The target, a DUF3077 domain-containing protein from Pseudomonas: MDFFESSFLEDESMRPKNSTTLLAKQAPLLTRVQEFHEAYSAGECFFSVSSGIPVGDALNEASAILGAAESVSSKLQDDGLDANGVYCIRLMIKAAQALINAGIVSVEHAGYQEGFQ

The starting design, a minibinder of 67 residues: MTKEEIEKKLKAHEEILKRLQEENGISGEEAAEKAKKALKGDIEISPREFLIFIFSLAVELHKKLLS

Here is the predicted structure of the unmutated complex.
């Protein structure tokens, strides 16, 4: 019985090739590559989250970015955000999103391996 | 990261998410739906609504790390 919880967060990157033995022996959860900030060319992005980063570290960084973006947006409401401020805040949020998504994909992949145990 | 560290951060994120939802009158689910529509077309999503969506994803990931 397939549970749907992973379907709306998944794409083809969730299909690891015959690496079950190697991946099952790597206890730490590591990020998978996650591109963000779309370029003018369709399907290309200016930035990406690197693979191989411990998910805990990626999540800590995403938390720091989100906290900073929340704080800046809140403090500047009275002074007004100009177009540059809005752009910066949105880019920060996109980076945090990519870090989180890179970790979610990895956690769902590790769930396959823990089901074996 | 230890389970205690994950639990502490999860609780902190849930508190921030709750505050943001109350302040902005929108739930994380509503923000996620708005973000999907914004990606498809001309509807706008504010930076704070976007934050609510992404904080809700952070909460989800913390919960998955604990399970």
């Amino acid at each position: 019985m397939d549970f749907f919880e992973s379907s709306f967060l998944e794409d083809e990157s969730m299909r690891p090739k015959n690496s079950t033995t190697l991946l099952a022996k790597q206890a730490p959860l590591l990020t998978r590559v996650q591109e963000f900030h779309e370029a003018y060319s369709a399907g290309e992005c200016f930035f990406s989250v690197s693979s191989g980063i411990p998910v805990g570290d990626a999540l800590n960084e995403a938390s720091a970015i989100l906290g900073a973006a929340e704080s800046v947006s809140s403090k500047l409401q009275d002074d007004g955000l100009d177009a540059n401020g809005v752009y910066c805040i949105r880019l920060m949020i996109k980076a945090a999103q990519a870090l989180i998504n890179a970790g979610i994909v990895s956690v769902e992949h590790a769930g396959y391996q823990e089901g074996f145990q | 990261m230890t389970k205690e560290e994950i639990e502490k951060k999860l609780k902190a994120h849930e508190e921030i998410l709750k505050r943001l939802q109350e302040e902005n009158g929108i739930s994380g689910e509503e923000a996620a739906e708005k973000a999907k529509k914004a990606l498809k077309g001309d509807i706008e999503i504010s930076p704070r609504e976007f934050l609510i969506f992404i904080f809700s994803l952070a909460v989800e990931l913390h919960k998955k790390l604990l399970s």

The site lies mostly on the target's helices, with loops around them. It mixes nonpolar residues such as Leu59, Leu66, Val86 and Ile93 with polar ones such as Ser63, Glu70, Gln97 and Asn101. At the outset, the model cannot place the binder on the target with confidence. All structures and binding effects here come from computation, not from measurement.

## Round 1: L51A

The binder's Leu51 sits in helix 3, with no contacts that can yet be trusted. What does trimming it to alanine do?

Result: Predicted binding is weaker, and the starting design stays. The placement remains uncertain, so contacts cannot explain the loss.

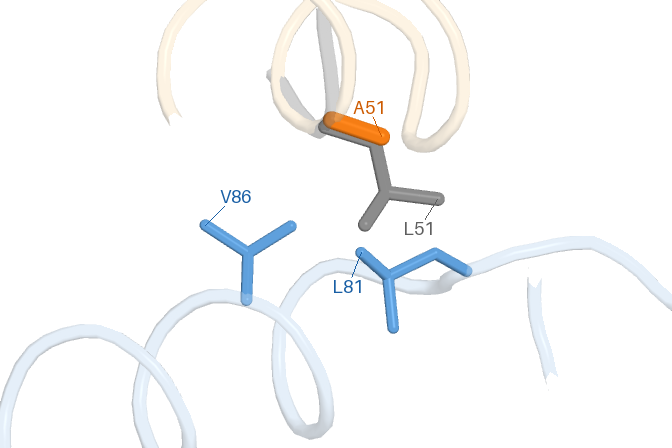
L51A near target Leu81 and Val86, with the old binder laid onto the new pose; close-ups show the old side chain gray, the new one orange and target residues blue. Only one of the repeated predictions is pictured each time, with dashes for its possible hydrogen bonds; the text goes by what most predictions agree on, which may be fewer bonds.

## Round 2: L51K

Lysine offers the same binder position a long side chain with a positive tip. Does it serve better than leucine?

Result: The variant ranks worse and still has no reliable placement. Leucine outranks both a smaller and a charged residue, which suggests that nonpolar bulk is useful here.

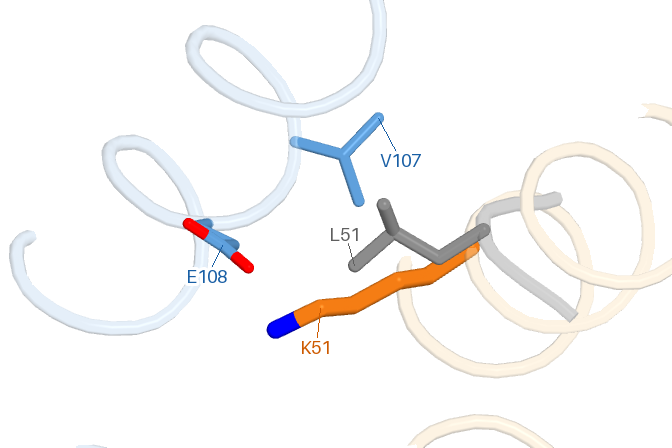
L51K near target Val107 and Glu108, with the old binder laid onto the new pose.

## Round 3: K9A

Lys9, in the binder's helix 1, has no established partner either. What follows from exchanging its charge for small, helix-friendly alanine?

Result: The replacement is expected to hurt, and Lys9 stays. Without a dependable pose, the cause is unclear.

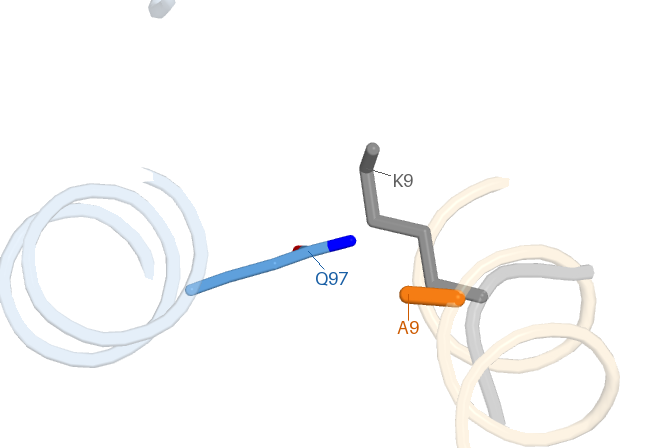
K9A near target Gln97, with the old binder laid onto the new pose.

## Round 4: L61I

The contacts of the binder's Leu61, in helix 3, are also unknown. Does it matter if isoleucine moves the side chain's branch closer to the backbone?

Result: Predicted affinity is about the same, and the pose is still unsettled. The starting design remains the best design so far.

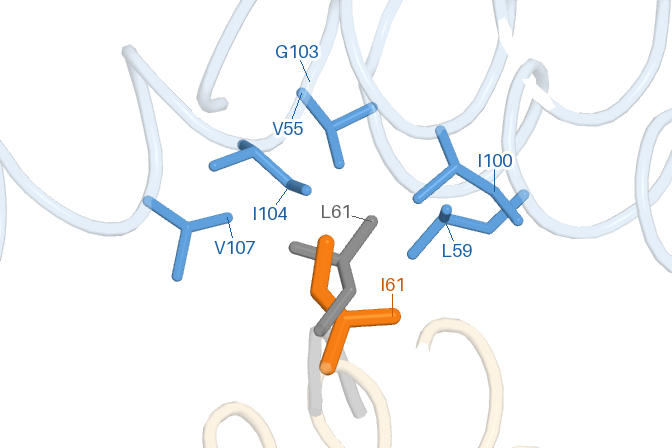
L61I among target Val55, Leu59, Ile100, Ile104 and Val107.

## Round 5: P47I

Pro47 lies at the start of the binder's helix 3, with no assignable contacts. What happens when its compact ring gives way to isoleucine?

Result: Predicted binding is far stronger, and P47I is carried forward. The binder now takes a definite pose, with Ile47 against target Val86, Ile89 and Arg90. The branched hydrocarbon probably anchors the helix on this largely nonpolar patch.

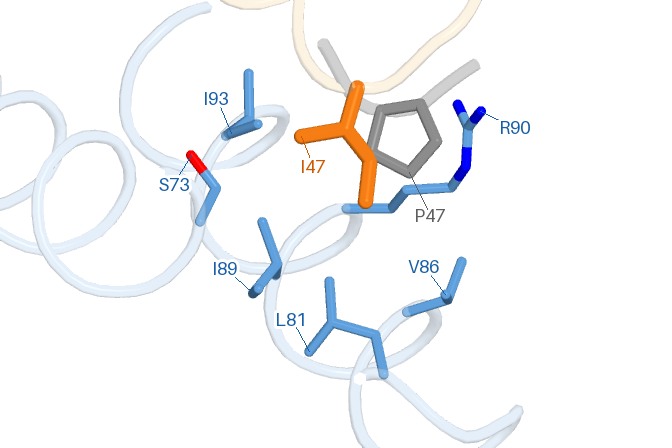
P47I beside target Val86, Ile89, Arg90 and Ile93.

## Round 6: R48Y, F50E and I54W

In the binder's helix 3, Arg48 grazes target Ser73 and Ser74, Phe50 rests on target Ile93 and Lys94, and Ile54 fits among target Leu66, Ile93, Ala96 and Gln97. How do tyrosine, glutamate and tryptophan fare in their places?

Result: The design is far less likely to bind, by the model, and is dropped. Its pose becomes uncertain. A charge beside target Ile93 or crowding by tryptophan could be responsible, but the effects cannot be separated.

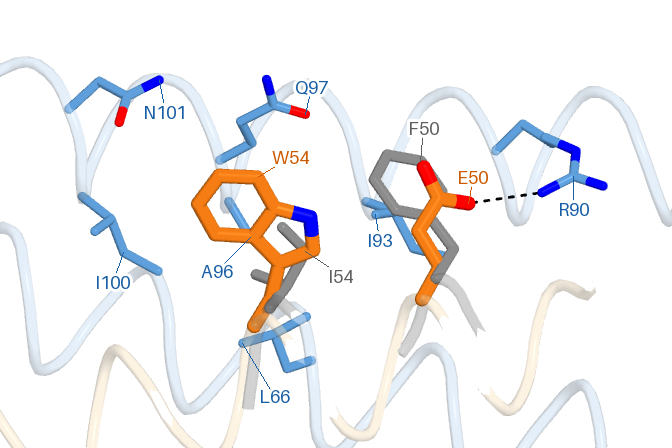
I54W and F50E near target Leu66, Arg90, Ile93 and Gln97.

## Round 7: F55Y

The binder's Phe55, in helix 3, lies against target Leu66 and Glu70. What does adding a hydroxyl to its ring do?

Result: Predicted affinity decreases, so Phe55 stays. The tyrosine still touches target Leu66 and hydrogen-bonds to its backbone, but loses the contact with Glu70. The new bond may not repay the cost of taking a hydroxyl out of water.

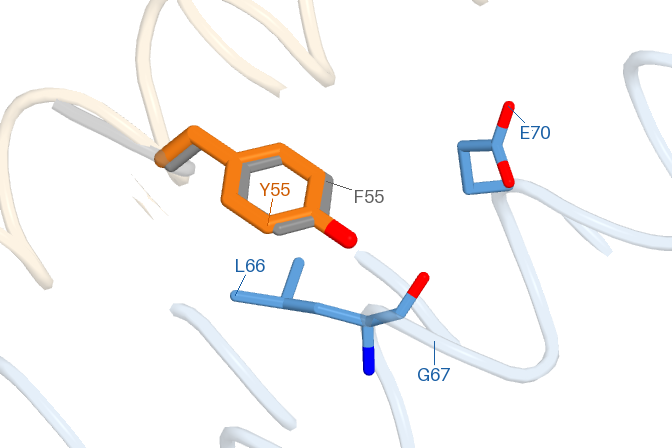
F55Y beside target Leu66, Gly67 and Glu70.

## Round 8: L20N, I45L and I54L

The binder's Leu20, in helix 1, touches target Glu70, and its loop residue Ile45 makes a backbone hydrogen bond to target Arg90. Its Ile54 meets target Leu66, Ile93, Ala96 and Gln97. What comes of one amide and two leucines?

Result: The combination ranks worse and is set aside. Binder Asn20 hydrogen-bonds to target Glu70, binder Arg48 gains a salt bridge to the same residue, and the loop keeps its bond. However, binder Leu54, Phe50 and Leu61 lose touch with target Ala96, Lys94 and Ile100, respectively. Lost packing may outweigh the added polar contacts.

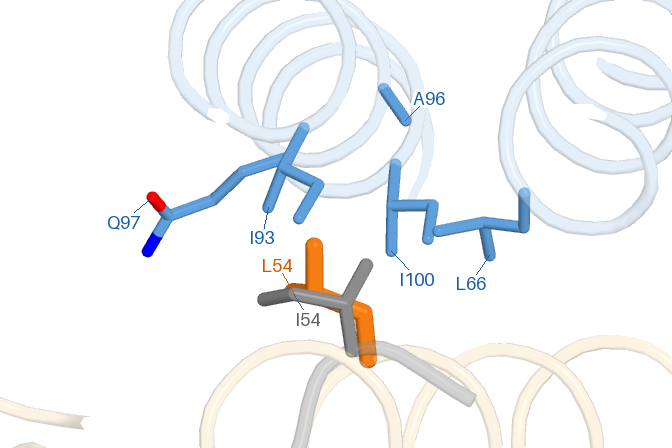
I54L among target Leu66, Ile93, Ala96, Gln97 and Ile100.

## Round 9: I54L and F55W

The binder's Ile54 and Phe55 share target Leu66, the first also reaching the patch around target Ile93 and the second target Glu70. How does a leucine and tryptophan pair compare?

Result: Predicted binding is far weaker, and neither replacement is kept. The model no longer settles on a pose. Tryptophan's double ring may be too large here, though it is not tested alone.

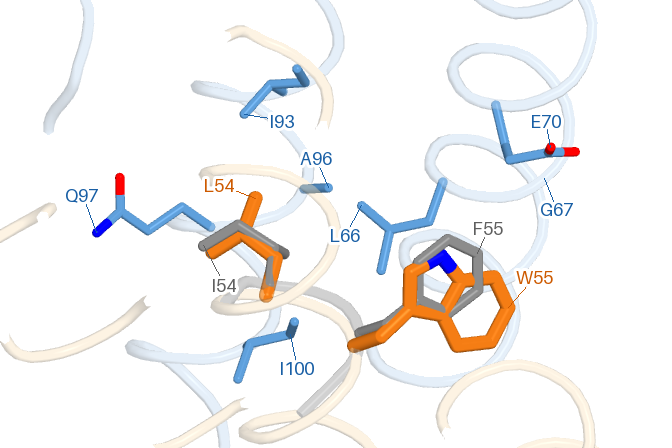
I54L and F55W near target Leu66, Glu70, Ile93 and Gln97.

## Round 10: I47P, F50L and H62F

Along the binder's helix 3, Ile47 contacts target Val86, Ile89 and Arg90, Phe50 contacts target Ile93 and Lys94, and His62 contacts target Leu59. What if they become proline, leucine and phenylalanine?

Result: The variant ranks far worse and is discarded. Binder Leu50 and Phe62 still reach target Ile93 and Leu59, but the proline only brushes the patch that isoleucine covers. Together with round 5, this points to position 47 as the likeliest cause.

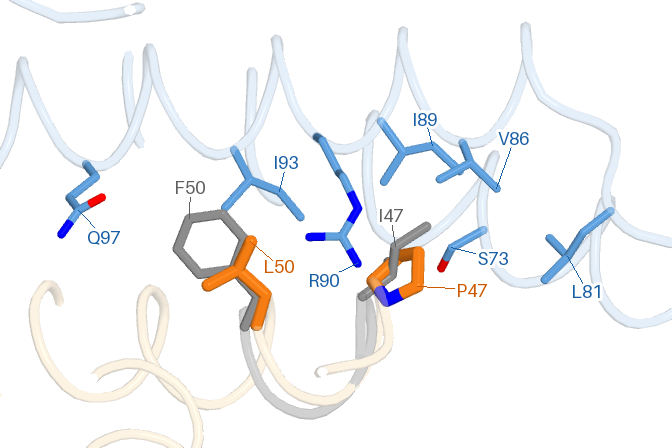
I47P and F50L near target Val86, Ile89, Arg90 and Ile93.

## Round 11: H62L

The binder's His62 holds a polar ring against target Leu59. What does leucine do there, as the only change?

Result: It is expected to help, and H62L joins the best design so far. Leucine keeps the contact with target Leu59, plausibly as a better match for a hydrocarbon neighbor. Elsewhere, binder Arg48 gains a salt bridge to target Asp78, while binder Phe55 and Leu61 part from target Glu70 and Leu59.

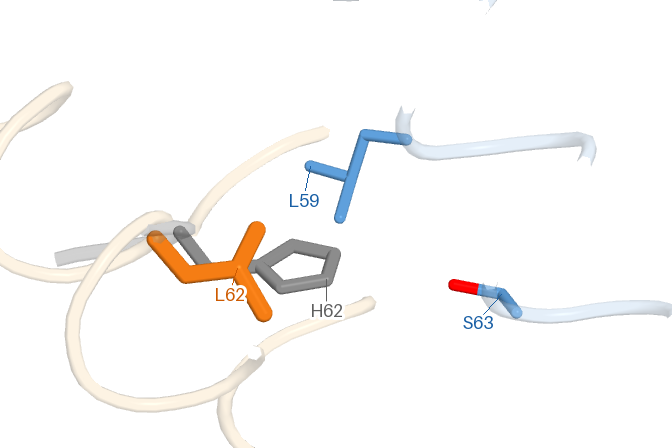
H62L beside target Leu59 and Ser63.

## Round 12: I54Q, L57R and L62Y

In the binder's helix 3, Ile54 sits among target Leu66, Ile93, Ala96 and Gln97. Binder Leu57 only skims target Gln97, Ile100, Asn101 and Ile104, and binder Leu62 touches target Leu59. How does the site take three more polar side chains?

Result: Predicted affinity is essentially unchanged, and the set is not adopted. Binder Gln54 and Arg57 hydrogen-bond to target Gln97 and Asn101, and the tyrosine stays on target Leu59. Losses may offset this: position 54 leaves target Ile93 and Ala96, and binder Lys9 and Arg48 lose hydrogen bonds to target Asn60 and the Ser73 backbone.

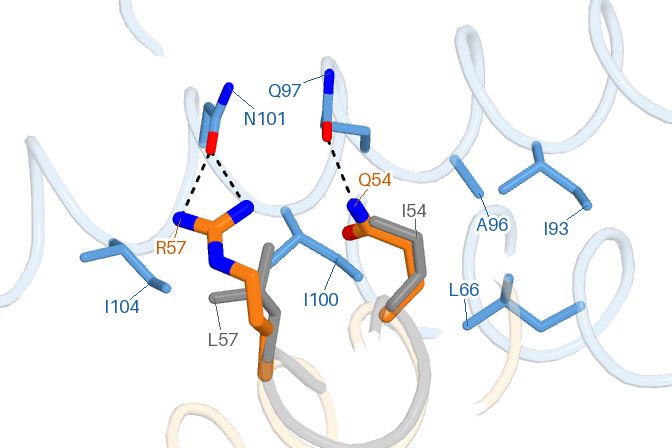
I54Q and L57R near target Leu66, Gln97, Ile100 and Asn101.

## Round 13: I6A, I54Q and L57R

The binder's closely packed Ile54 and loosely held Leu57 receive the same replacements again. This time Leu62 stays, and Ile6, a helix 1 residue with no steady target contact, becomes alanine. How does this version rank?

Result: It ranks better, and all three replacements are carried forward. The hydrogen bonds to target Gln97 and Asn101 form again, and binder Gln54 now touches target Ile93 as well as Leu66. Pairing with the target's amides while preserving packing may be the benefit. Contacts do not explain what I6A contributes.

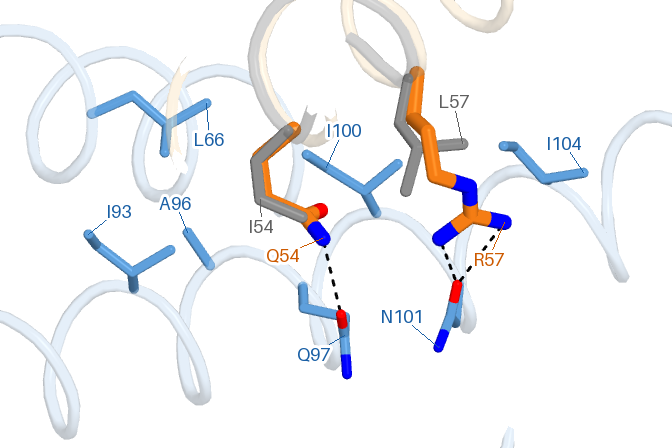
I54Q and L57R near target Leu66, Ile93, Gln97 and Asn101.

## Round 14: F50L

The binder's Phe50 still leans on target Ile93 and Lys94. What changes when leucine takes the place of its aromatic ring?

Result: Predicted binding holds about level, and Phe50 stays. Leucine touches target Arg90 and Ile93, so either nonpolar side chain seems able to cover this spot.

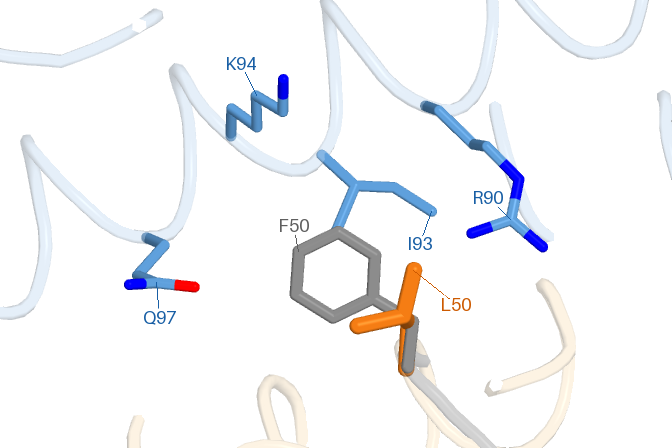
F50L beside target Arg90, Ile93, Lys94 and Gln97.

## Round 15: H13D and K64Y

The binder's His13, in helix 1, touches and hydrogen-bonds to target Ser63. Its Lys64, late in helix 3, lies on target Val107 and forms a salt bridge with Glu108. What do aspartate and tyrosine bring?

Result: Predicted affinity increases, and both are kept. Binder Asp13 retains the hydrogen bond, while Tyr64 rests on target Val107 without the salt bridge. Binder Met1 also gains a backbone hydrogen bond to target Asp57. A ring may suit the valine better than lysine does, but neither replacement can take the credit alone.

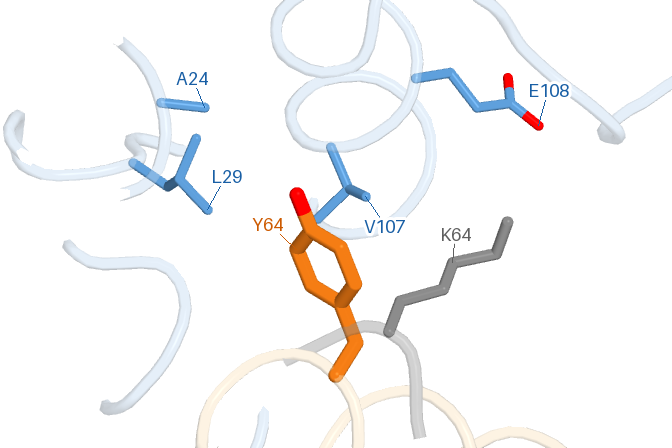
K64Y near target Ala24, Leu29, Val107 and Glu108.

## Round 16: L51Y, F53Y and F55L

In the binder's helix 3, Leu51 nestles among target Ala69, Glu70 and Ile93, Phe53 hardly reaches target Gln97, and Phe55 covers target Leu66. What is the effect of redistributing the rings?

Result: The change is expected to hurt greatly and is not kept. Binder Tyr53 finds target Phe116 and Gln117, but Tyr51 leaves target Ala69 and Ile93 for Leu66 and Gly67, and Leu55 makes only glancing contact. The center of the interface probably fits less closely.

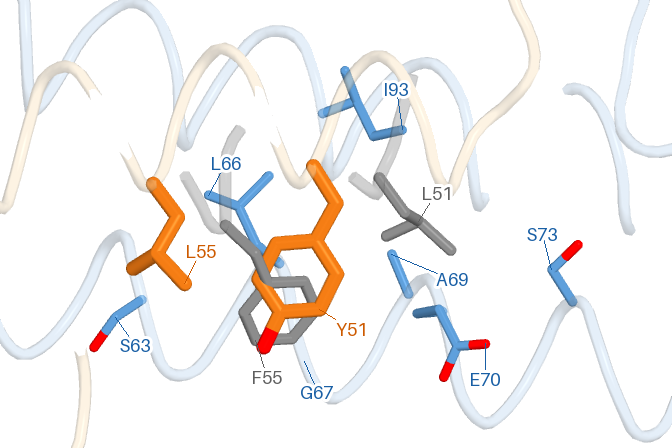
L51Y and F55L near target Leu66, Ala69, Glu70 and Ile93.

## Round 17: K9F, R57H and L65K

The binder's Lys9 hydrogen-bonds to target Asn60 and touches Ser63. Its Arg57 lies along target Ile100 and bonds to Asn101, and its Leu65, at the end of helix 3, meets target Val55. How do phenylalanine, histidine and lysine compare?

Result: Predicted affinity decreases sharply, and the variant is dropped. With no trustworthy pose, the cause is uncertain. Removing two long hydrogen-bond donors and putting a charge beside a valine could each contribute.

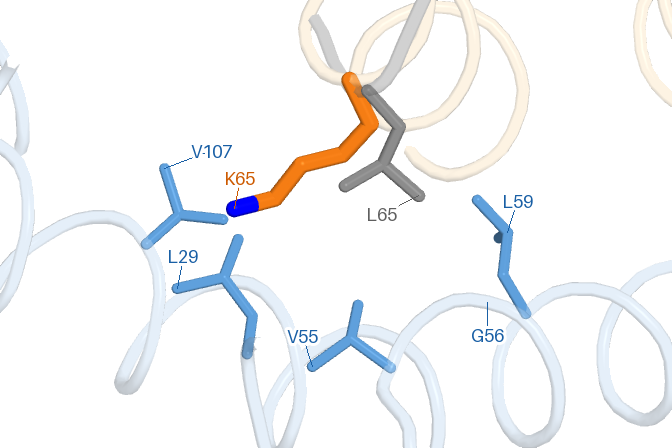
L65K near target Val55, Gly56 and Leu59, with the variant laid onto the earlier design's pose.

## Round 18: R19K

The binder's Arg19, in helix 1, forms a salt bridge with target Glu70. Does it matter if lysine supplies the charge?

Result: The design ranks about the same, so Arg19 stays. Lysine makes the same salt bridge, which suggests that arginine's particular shape is not needed.

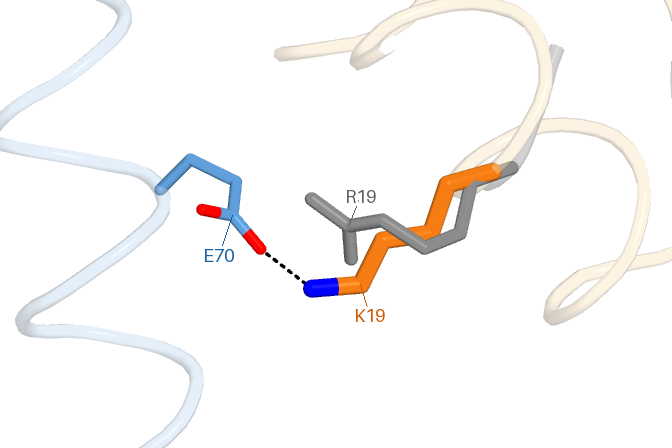
R19K beside target Glu70.

## Round 19: R19H, F50Y and L62Y

In the best design so far, binder Arg19 pairs with target Glu70, Phe50 touches target Ile93, and Leu62 touches target Leu59. What happens with a histidine and two tyrosines?

Result: The design is more likely to bind, by the model, and all three are kept. Binder Tyr50 holds target Ile93, reaches Phe3 and Phe4, and hydrogen-bonds to Gln97. Binder Tyr62 spans target Leu59 and Ser63. The histidine scarcely meets target Glu70, but binder Arg48 gains contacts there. The tyrosines' wider reach plausibly outweighs the lost salt bridge, although no replacement is isolated.

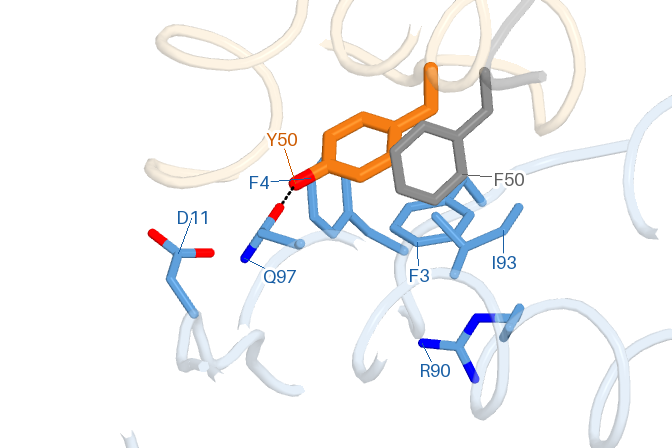
F50Y near target Phe3, Phe4, Ile93 and Gln97.

## What the predictions favor

The best design overall comes from round 19: MTKEEAEKKLKADEEILKHLQEENGISGEEAAEKAKKALKGDIEISIREYLIFQFSRAVELYKYLLS

It carries I6A, H13D, R19H, P47I, F50Y, I54Q, L57R, H62Y (by way of leucine) and K64Y. It ranks far better than the start, and its interface is modelled with confidence.

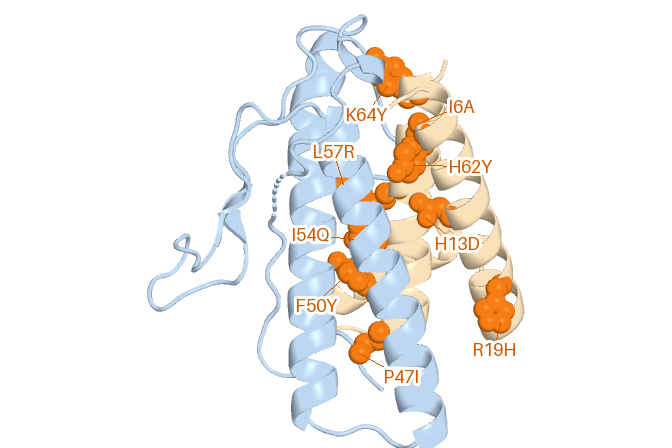
The whole final complex, with the target pale blue, the binder pale orange and side chains that differ from the start as orange spheres.

The predictions favor a binder whose helix 3 carries the interface with a closely fitted nonpolar face. The clearest preference is isoleucine at binder position 47, against target Val86 and Ile89. Leucine suits position 51, by target Ala69 and Ile93, and phenylalanine suits position 55, on target Leu66. Farther along, binder Leu61, Tyr62, Tyr64 and Leu65 cover target Val55, Leu59 and Val107, and leucine also serves at 62.

Around that face, the favored designs use side chains that both pack and hydrogen-bond. Binder Tyr50 and Gln54 pair with target Gln97, Arg57 with target Asn101, and Arg48 with target Glu70, Ser73 and Gln77. From helix 1, binder Lys9 and Asp13 bond to target Ser63. These choices are less certain, because most are tested only in groups.

The predictions disfavor proline at binder position 47, alanine or lysine at 51, and tyrosine at 55. Combinations that put tryptophan at 54 or 55, tyrosine at 51, or a charge at 50 or 65 rank far worse. An added hydrogen bond or salt bridge is not expected to help reliably when it comes at the cost of packing.